# Substitutions in an antibody Fv against bovine PDC-109

This site on the bovine seminal plasma protein PDC-109 presented a problem of fit: bulky aromatic side chains lay beside a loop that mixed hydrophobic and polar residues. Covering such a surface means displacing water without leaving buried polar groups unpaired.

Target sequence: DQDEGVSTEPTQDGPAELPEDEECVFPFVYRNRKHFDCTVHGSLFPWCSLDADYVGRWKYCAQRDYAKCVFPFIYGGKKYETCTKIGSMWMSWCSLSPNYDKDRAWKYC

Starting Fv: VH: EVQLVQSGAEVKKPGASVKVSCKASGYTFTDYSMHWVRQAPGQGLEWIGYILIIFGIATYRRKFQGRVTMTADTSTSTVYMELSSLRSEDTAVYYCARPGSEEESPYAFAYWGQGTLVTVSS VL: DVQVTQSPSSLSASVGDRVTITCRSSQSLLDSKGKNILSWYLHKPGKAPQLLIYEASNRASGVPDRFSGSGSGTDFTLTISSLQPEDFATYYCQQSLKAPSTFGQGTKVEIK

Predicted complex (target, then binder):
Amino acid sequence: DQDEGVSTEPTQDGPAELPEDEECVFPFVYRNRKHFDCTVHGSLFPWCSLDADYVGRWKYCAQRDYAKCVFPFIYGGKKYETCTKIGSMWMSWCSLSPNYDKDRAWKYC
Amino acid sequence: EVQLVQSGAEVKKPGASVKVSCKASGYTFTDYSMHWVRQAPGQGLEWIGYILIIFGIATYRRKFQGRVTMTADTSTSTVYMELSSLRSEDTAVYYCARPGSEEESPYAFAYWGQGTLVTVSS
Amino acid sequence: DVQVTQSPSSLSASVGDRVTITCRSSQSLLDSKGKNILSWYLHKPGKAPQLLIYEASNRASGVPDRFSGSGSGTDFTLTISSLQPEDFATYYCQQSLKAPSTFGQGTKVEIK
């Protein structure tokens, strides 16, 4: 899987084999971009880093691995304890970090 | 006080594009979506689409898909609607509209711009 | 798409008359909280539409109490209890339960 010509998949002669039950770390940094959820950056399939700074330990995301809402979160200086429709008429959303104003990471609920 | 102030009337030829602006004031711009509604002469109100300003994501009614683009500039609190490949049936008054607050009328358009007449004539 | 249809398309009335306009939806407009996501607007030529009623029966701020809304599910009614000179306009119902939001075709209320 390619993004800007670099594969994200480890090789057999690289770092240690990764246990399948290790957890994604969010956020993680890969190639100077911060990720708050599973990404296809540099890959054909969604994956996540097992370290906050990507050093070659990763896994493909199963449904349980995708980032979850973080509560409470700050938006517009106000604290939210649940999903909100603020800014949207029909769609509930939440932050993927404690501070949406800073990190701008979100998902639909 | 919430205000939505739109750009002035436009006269266009078929095949051209038009970009209508809607400047918002009196509230936190990103807290609300912005909707566009038009009324052609002798016709009722027709919803065109909306933009989730907080995320910069727009959704359009199917008949306008491919011809309409909605954008927002948070630095100026202004929403734009651009309609391309204009036809005579696009002659209408175009309105921007904002939902009411979460605690009152979040599913109704409580605030409207003054309207922008776009005339498409050959 | 959810369609809403108004009846009548137009009517003539005198000041002081009671006016009733109906709106019928192709699908129930009840949301998961039991709210009817149906609004009514007044529209005069050369002016922006004005919200009158939201959630089927709640008057918007500043709207006179001669305007009332009722109904549930698929059938809704706007009532003007005593028509005033400023009420001659076209009235629209609107559903916003599902995108795309849709409007009725309008009911023109004219002076007799």

All structures and binding effects described here were computed rather than measured, and remain predictions however plausible. A script chose the substitutions and built each candidate on the template, the best design so far. Binder residues are marked VH or VL, and unmarked residues belong to the target. Numbering is sequential along each chain.

## VH Y107D

VH Y107D left predicted affinity essentially unaltered. Neither the starting Fv nor this CDR-H3 variant could be placed reliably on the target, so there were no contacts to compare. The starting Fv remained the template.

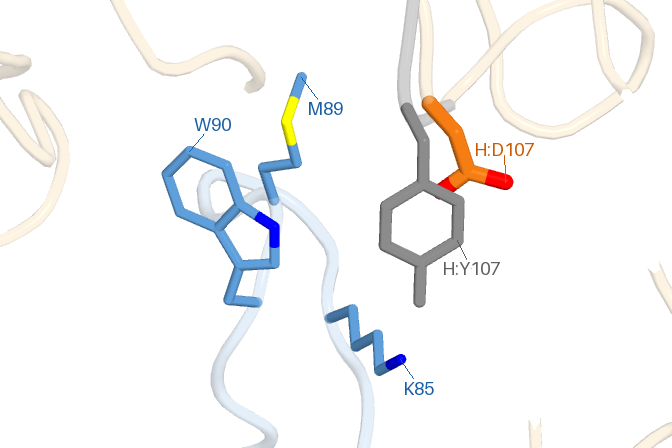
VH Y107D is shown with the old side chain in gray, the new one in orange, and target K85, M89 and W90 in blue. Throughout, dashed lines are the polar contacts of just the one model drawn; the text follows the consensus of the predictions, so the two can differ.

## VL S96N and A99P

Compared with the template, the candidate carrying VL S96N and A99P showed a gain in predicted affinity. A defined pose emerged, with both CDR-L3 residues against the target loop. VL N96 contacted M89 and W90 and made a backbone hydrogen bond to W90, while VL P99 rested on the same tryptophan.

Proline's rigid ring often pairs well with an aromatic face, although this candidate alone could not apportion the credit. It became the template.

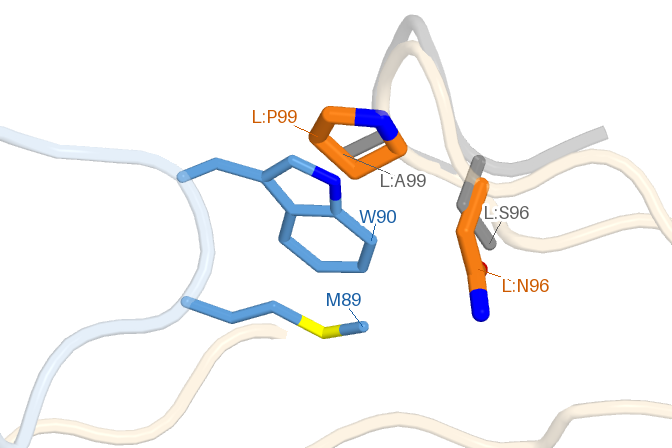
VL S96N and A99P are shown with target M89 and W90.

## VH F55V, I57V and Y107D

Introduced together, VH F55V, I57V and Y107D greatly loosened predicted binding. In the template, CDR-H2 met the aromatic patch, with VH F55 against W93, Y100 and W106, and VH I57 against W106. VH Y107 hydrogen-bonded to K85 and lay against M89 and W90.

With all three side chains shortened, no reliable pose remained, probably because too much nonpolar surface was removed at once. The template was kept.

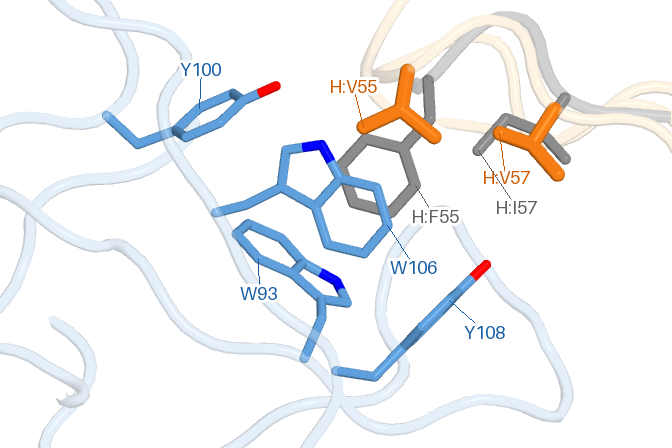
VH F55V and I57V are shown with target W93, Y100, W106 and Y108.

## VH I57V

Taken alone, VH I57V was a roughly neutral substitution for modelled binding. Valine, one carbon smaller, only grazed W106 where isoleucine had packed against it. Contacts of VH W47 with W90 and VH F109 with M89 also lapsed. Close packing at VH 57 thus seemed dispensable, but the substitution was not adopted.

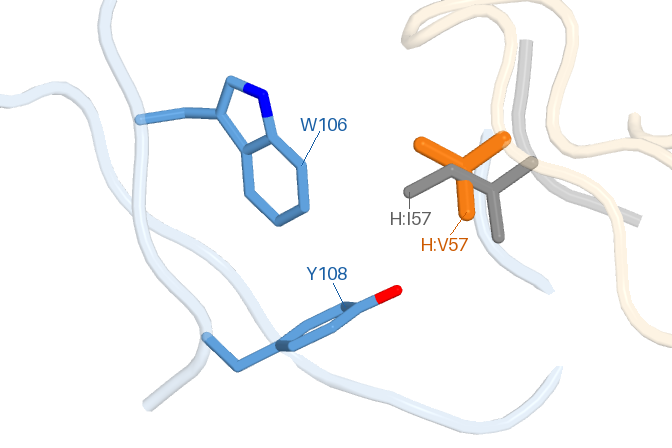
VH I57V is shown with target W106 and Y108.

## VL D31N

With VL D31N, predicted binding held. Neither aspartate nor asparagine at this CDR-L1 position touched the target consistently, which may explain why removing the charge mattered little. VH W47 and F109 again lost their contacts with W90 and M89, and the template stayed.

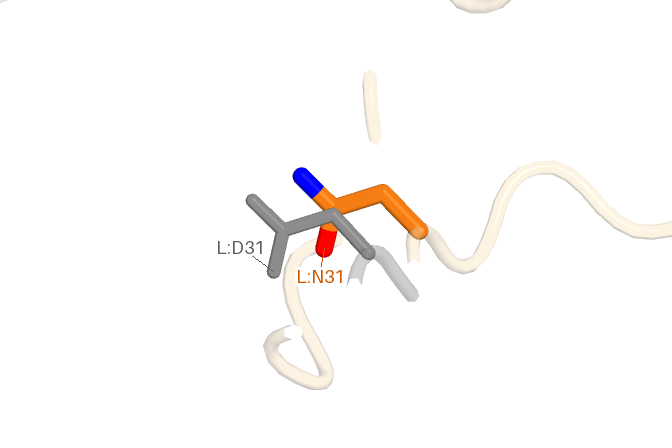
VL D31N is shown, with no target residue close enough to draw.

## VL N96S

VL N96S slightly compromised predicted affinity. Serine kept the backbone hydrogen bond to W90 but gave up asparagine's packing against M89 and W90, and VH Y107 also left W90. New contacts apparently did not fully compensate: VH L52 met Y108, VL S101 met W90, and VH E102 hydrogen-bonded to the I86 backbone.

This reversion left VL A99P as the only change from the start, suggesting that proline sufficed for a defined pose and asparagine added a little. VL N96 was retained.

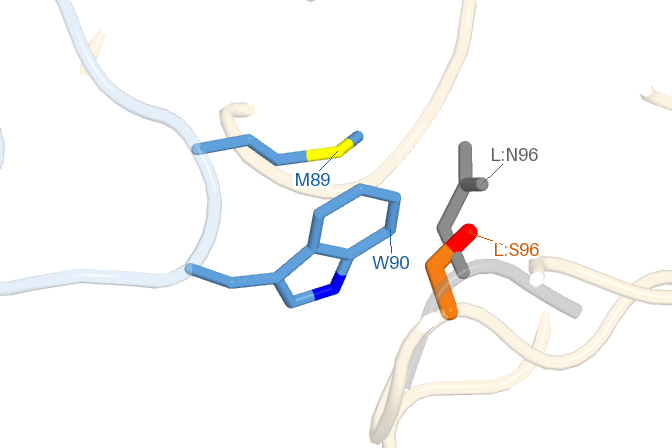
VL N96S is shown with target M89 and W90.

## VH Y32S, I54F and F55M

Relative to the template, the candidate with VH Y32S, I54F and F55M showed a large loss of predicted affinity. VH Y32 in CDR-H1 had only brushed G87, whereas VH I54 had fitted against Y75, G87 and W93, and VH F55 against W93, Y100 and W106.

The candidate had no dependable pose and was dropped. Reshaping the CDR-H2 pair seemed the likeliest cause, though no substitution was isolated.

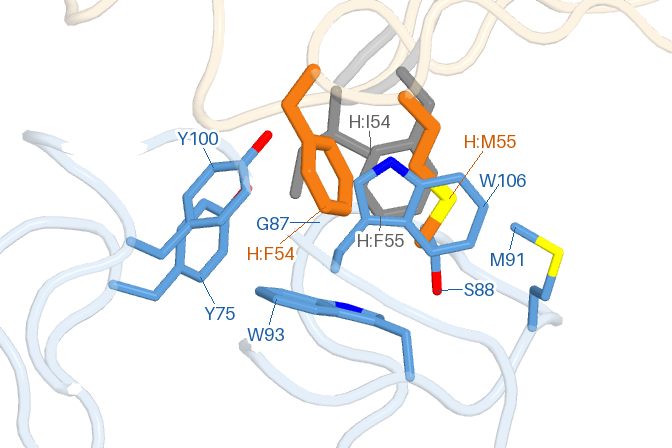
VH I54F and F55M are shown with target residues including Y75, G87, W93, Y100 and W106.

## VH Y107D with VL N96 and P99

Built into the current template, VH Y107D roughly preserved predicted binding. Tyrosine's hydrogen bond to K85 and packing against M89 and W90 gave way to a glancing contact with M89. VH F109 also lost M89, and VL N96 stopped packing against W90.

The contacts did not explain why these losses cost so little. The template kept its tyrosine.

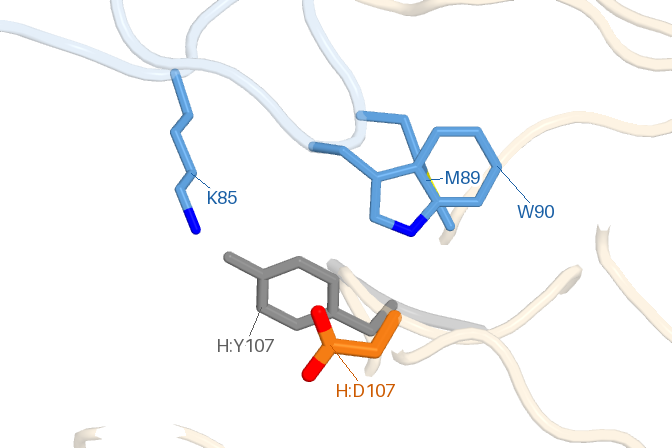
VH Y107D is shown with target K85, M89 and W90.

## VH F55V, Y107L and A108Y

The combination of VH F55V, Y107L and A108Y was a severe downgrade to computed binding. It removed the ring that met W93, Y100 and W106, removed the hydroxyl available to K85, and added bulk where VH A108 had just reached M89. No credible pose survived, and the candidate was discarded.

Every candidate that replaced VH F55 lost its pose, which pointed to that ring, although it never changed alone.

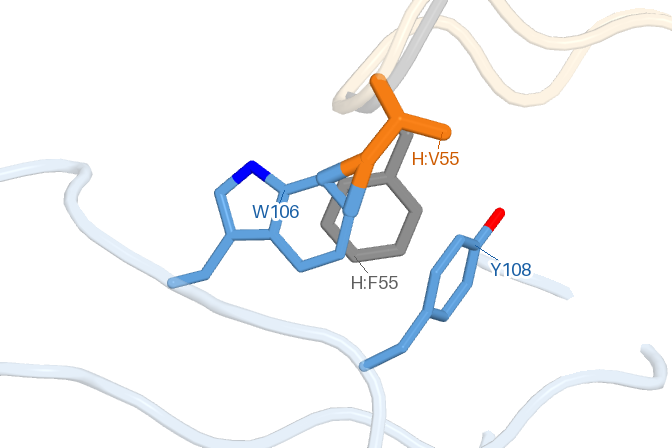
VH F55V is shown with target W106 and Y108, with the old binder laid onto the new pose.

## VH I53P

With VH I53P, predicted binding improved. Neither residue made lasting contact with the target, and elsewhere VH F109 lost its contact with M89, so the contacts did not account for the gain. Proline restricts the backbone and may have steadied CDR-H2 just ahead of VH I54 and F55. This candidate became the template.

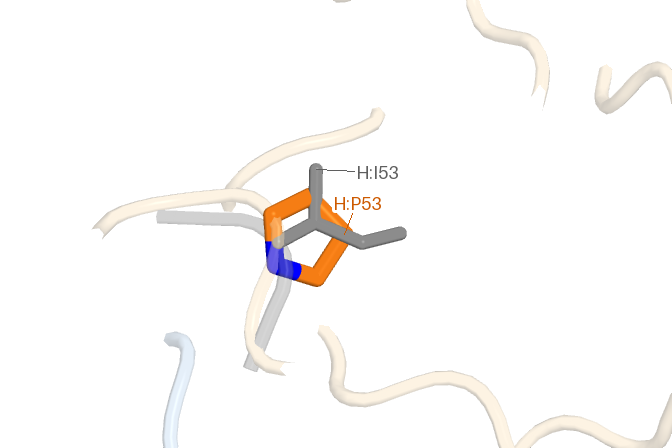
VH I53P is shown, with no target residue near enough to draw.

## VH I57V and P106E

Predicted affinity with VH I57V and P106E was about unaltered. Valine again reduced packing against W106 to a light touch. In CDR-H3, glutamate skimmed M89 as proline had, so its charge probably stayed exposed to water. The template did not change.

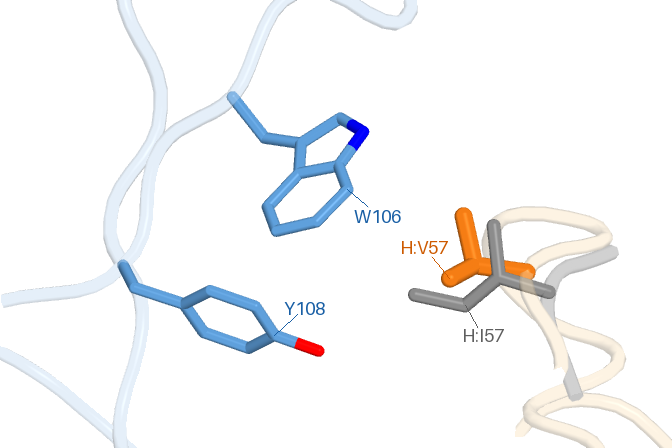
VH I57V is shown beside target W106 and Y108.

## VL D31S and N96S

Against the template, the candidate carrying VL D31S and N96S showed a loss of predicted affinity. VL 31 still made no persistent contact. VL S96 kept the backbone hydrogen bond to W90 but again lost the packing against M89 and W90. VH P99 also left M89, while VH F109 gained M89 and VL S101 gained W90.

The loss agreed with the earlier serine reversion, though VL D31S may have contributed. Neither substitution was kept.

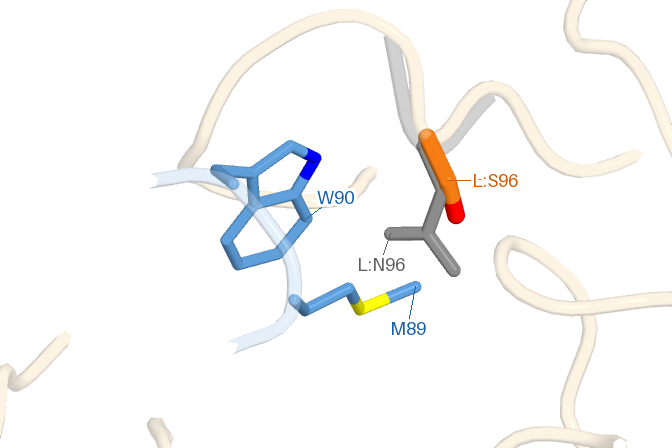
VL N96S is shown beside target M89 and W90.

## VH I57V, P106E and A110L

Engineered into the template, VH I57V, P106E and A110L slightly tightened predicted binding. VH V57 traded packing against W106 for faint contacts with W106 and Y108, VH E106 stayed marginal to M89, and VL N96 lost M89. Neither alanine nor leucine at VH 110 steadily touched the target.

Since the other two substitutions had been neutral together, the small gain probably came from VH A110L, perhaps through internal packing at the base of CDR-H3. All three entered the template.

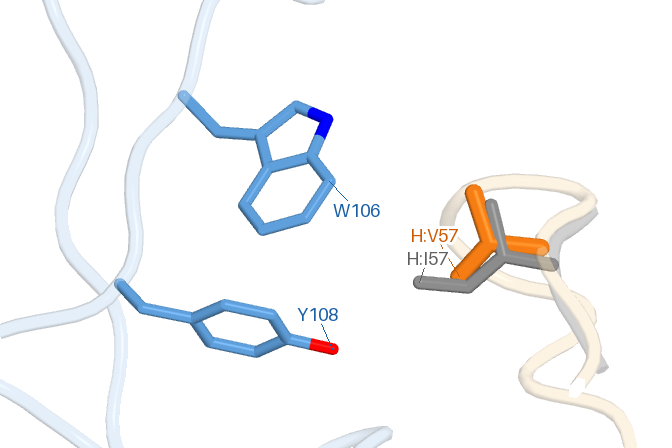
VH I57V is drawn with target W106 and Y108.

## VH L52Y

VH L52Y was a major downgrade to predicted binding. Leucine in CDR-H2 had rested against S88. Tyrosine kept that contact, reached M91 and hydrogen-bonded to the W90 backbone. VH D31 gained packing with Y75, VH F55 with M91 and VH F109 with M89, while VH Y107 lost W90.

These mostly added contacts did not explain the drop, though the larger ring may have strained the fit against the loop. Leucine stayed.

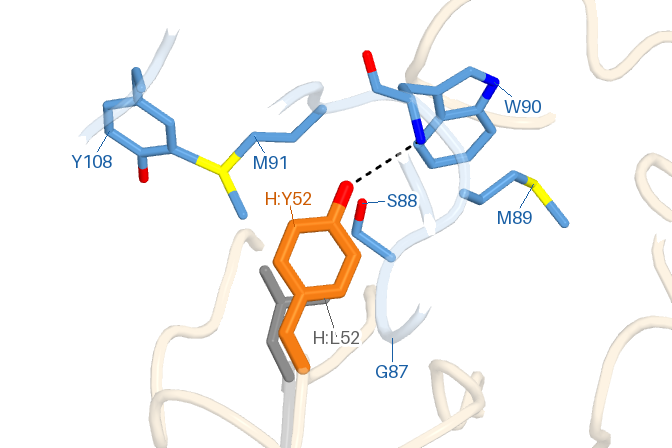
VH L52Y is shown with target G87, S88, M89, W90, M91 and Y108.

## VH Y32L with VL N96L and P99M

With VH Y32L and VL N96L and P99M, predicted binding worsened. VH L32 brushed G87 as tyrosine had. VL L96 kept the packing and backbone hydrogen bond with W90 and added M89. VL M99 still lay against W90, but VH Y107 no longer did.

Exchanging rigid proline for flexible methionine may have loosened CDR-L3, although the three effects could not be separated. The template was kept.

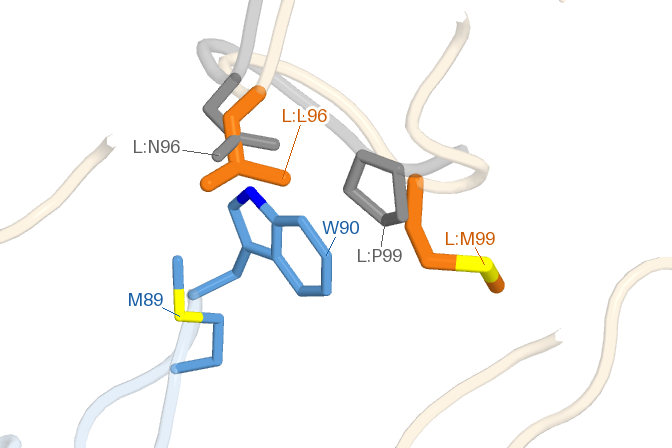
VL N96L and P99M are shown with target M89 and W90.

## VH I53P, I57V, P106E and A110L with VL S96N and A99P

The best design carried these six substitutions. It was predicted to bind far better than the starting Fv, with moderate confidence in its modelled interface.

Final Fv: VH: EVQLVQSGAEVKKPGASVKVSCKASGYTFTDYSMHWVRQAPGQGLEWIGYILPIFGVATYRRKFQGRVTMTADTSTSTVYMELSSLRSEDTAVYYCARPGSEEESEYAFLYWGQGTLVTVSS VL: DVQVTQSPSSLSASVGDRVTITCRSSQSLLDSKGKNILSWYLHKPGKAPQLLIYEASNRASGVPDRFSGSGSGTDFTLTISSLQPEDFATYYCQQNLKPPSTFGQGTKVEIK

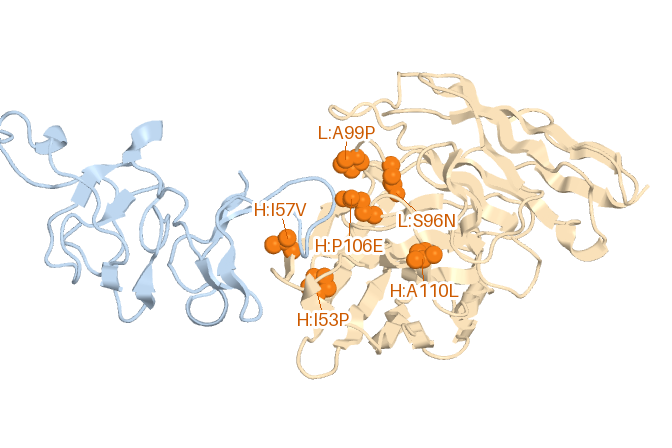
The final complex is shown with the target in pale blue, the binder in pale orange, and side chains that differ from the start as orange spheres.

## What the predictions favored

The predictions favored enclosing target M89 and W90 with both chains. VL P99 and N96 lay against W90, and the backbones of VL N96 and L97 hydrogen-bonded to it. The rings of VH H35, W47, Y50, P99 and Y107 completed the enclosure, although VH Y107 tolerated aspartate.

The aromatic patch of Y75, W93, Y100 and W106 appeared to suit a branched aliphatic residue at VH 54 and phenylalanine at VH 55. Nearby, polar VH T30 and D31 hydrogen-bonded to Y75, and VH D31 paired backbones with G87. Away from direct contact, proline was favored at VH 53 and, more tentatively, leucine at VH 110, while VH 57 accepted valine and VH 106 glutamate.

The predictions disfavored tyrosine in place of VH L52 and, more mildly, serine at VL 96. Combinations that replaced VH I54, VH F55 or VL P99 also lowered predicted binding, so those side chains appeared best left in place.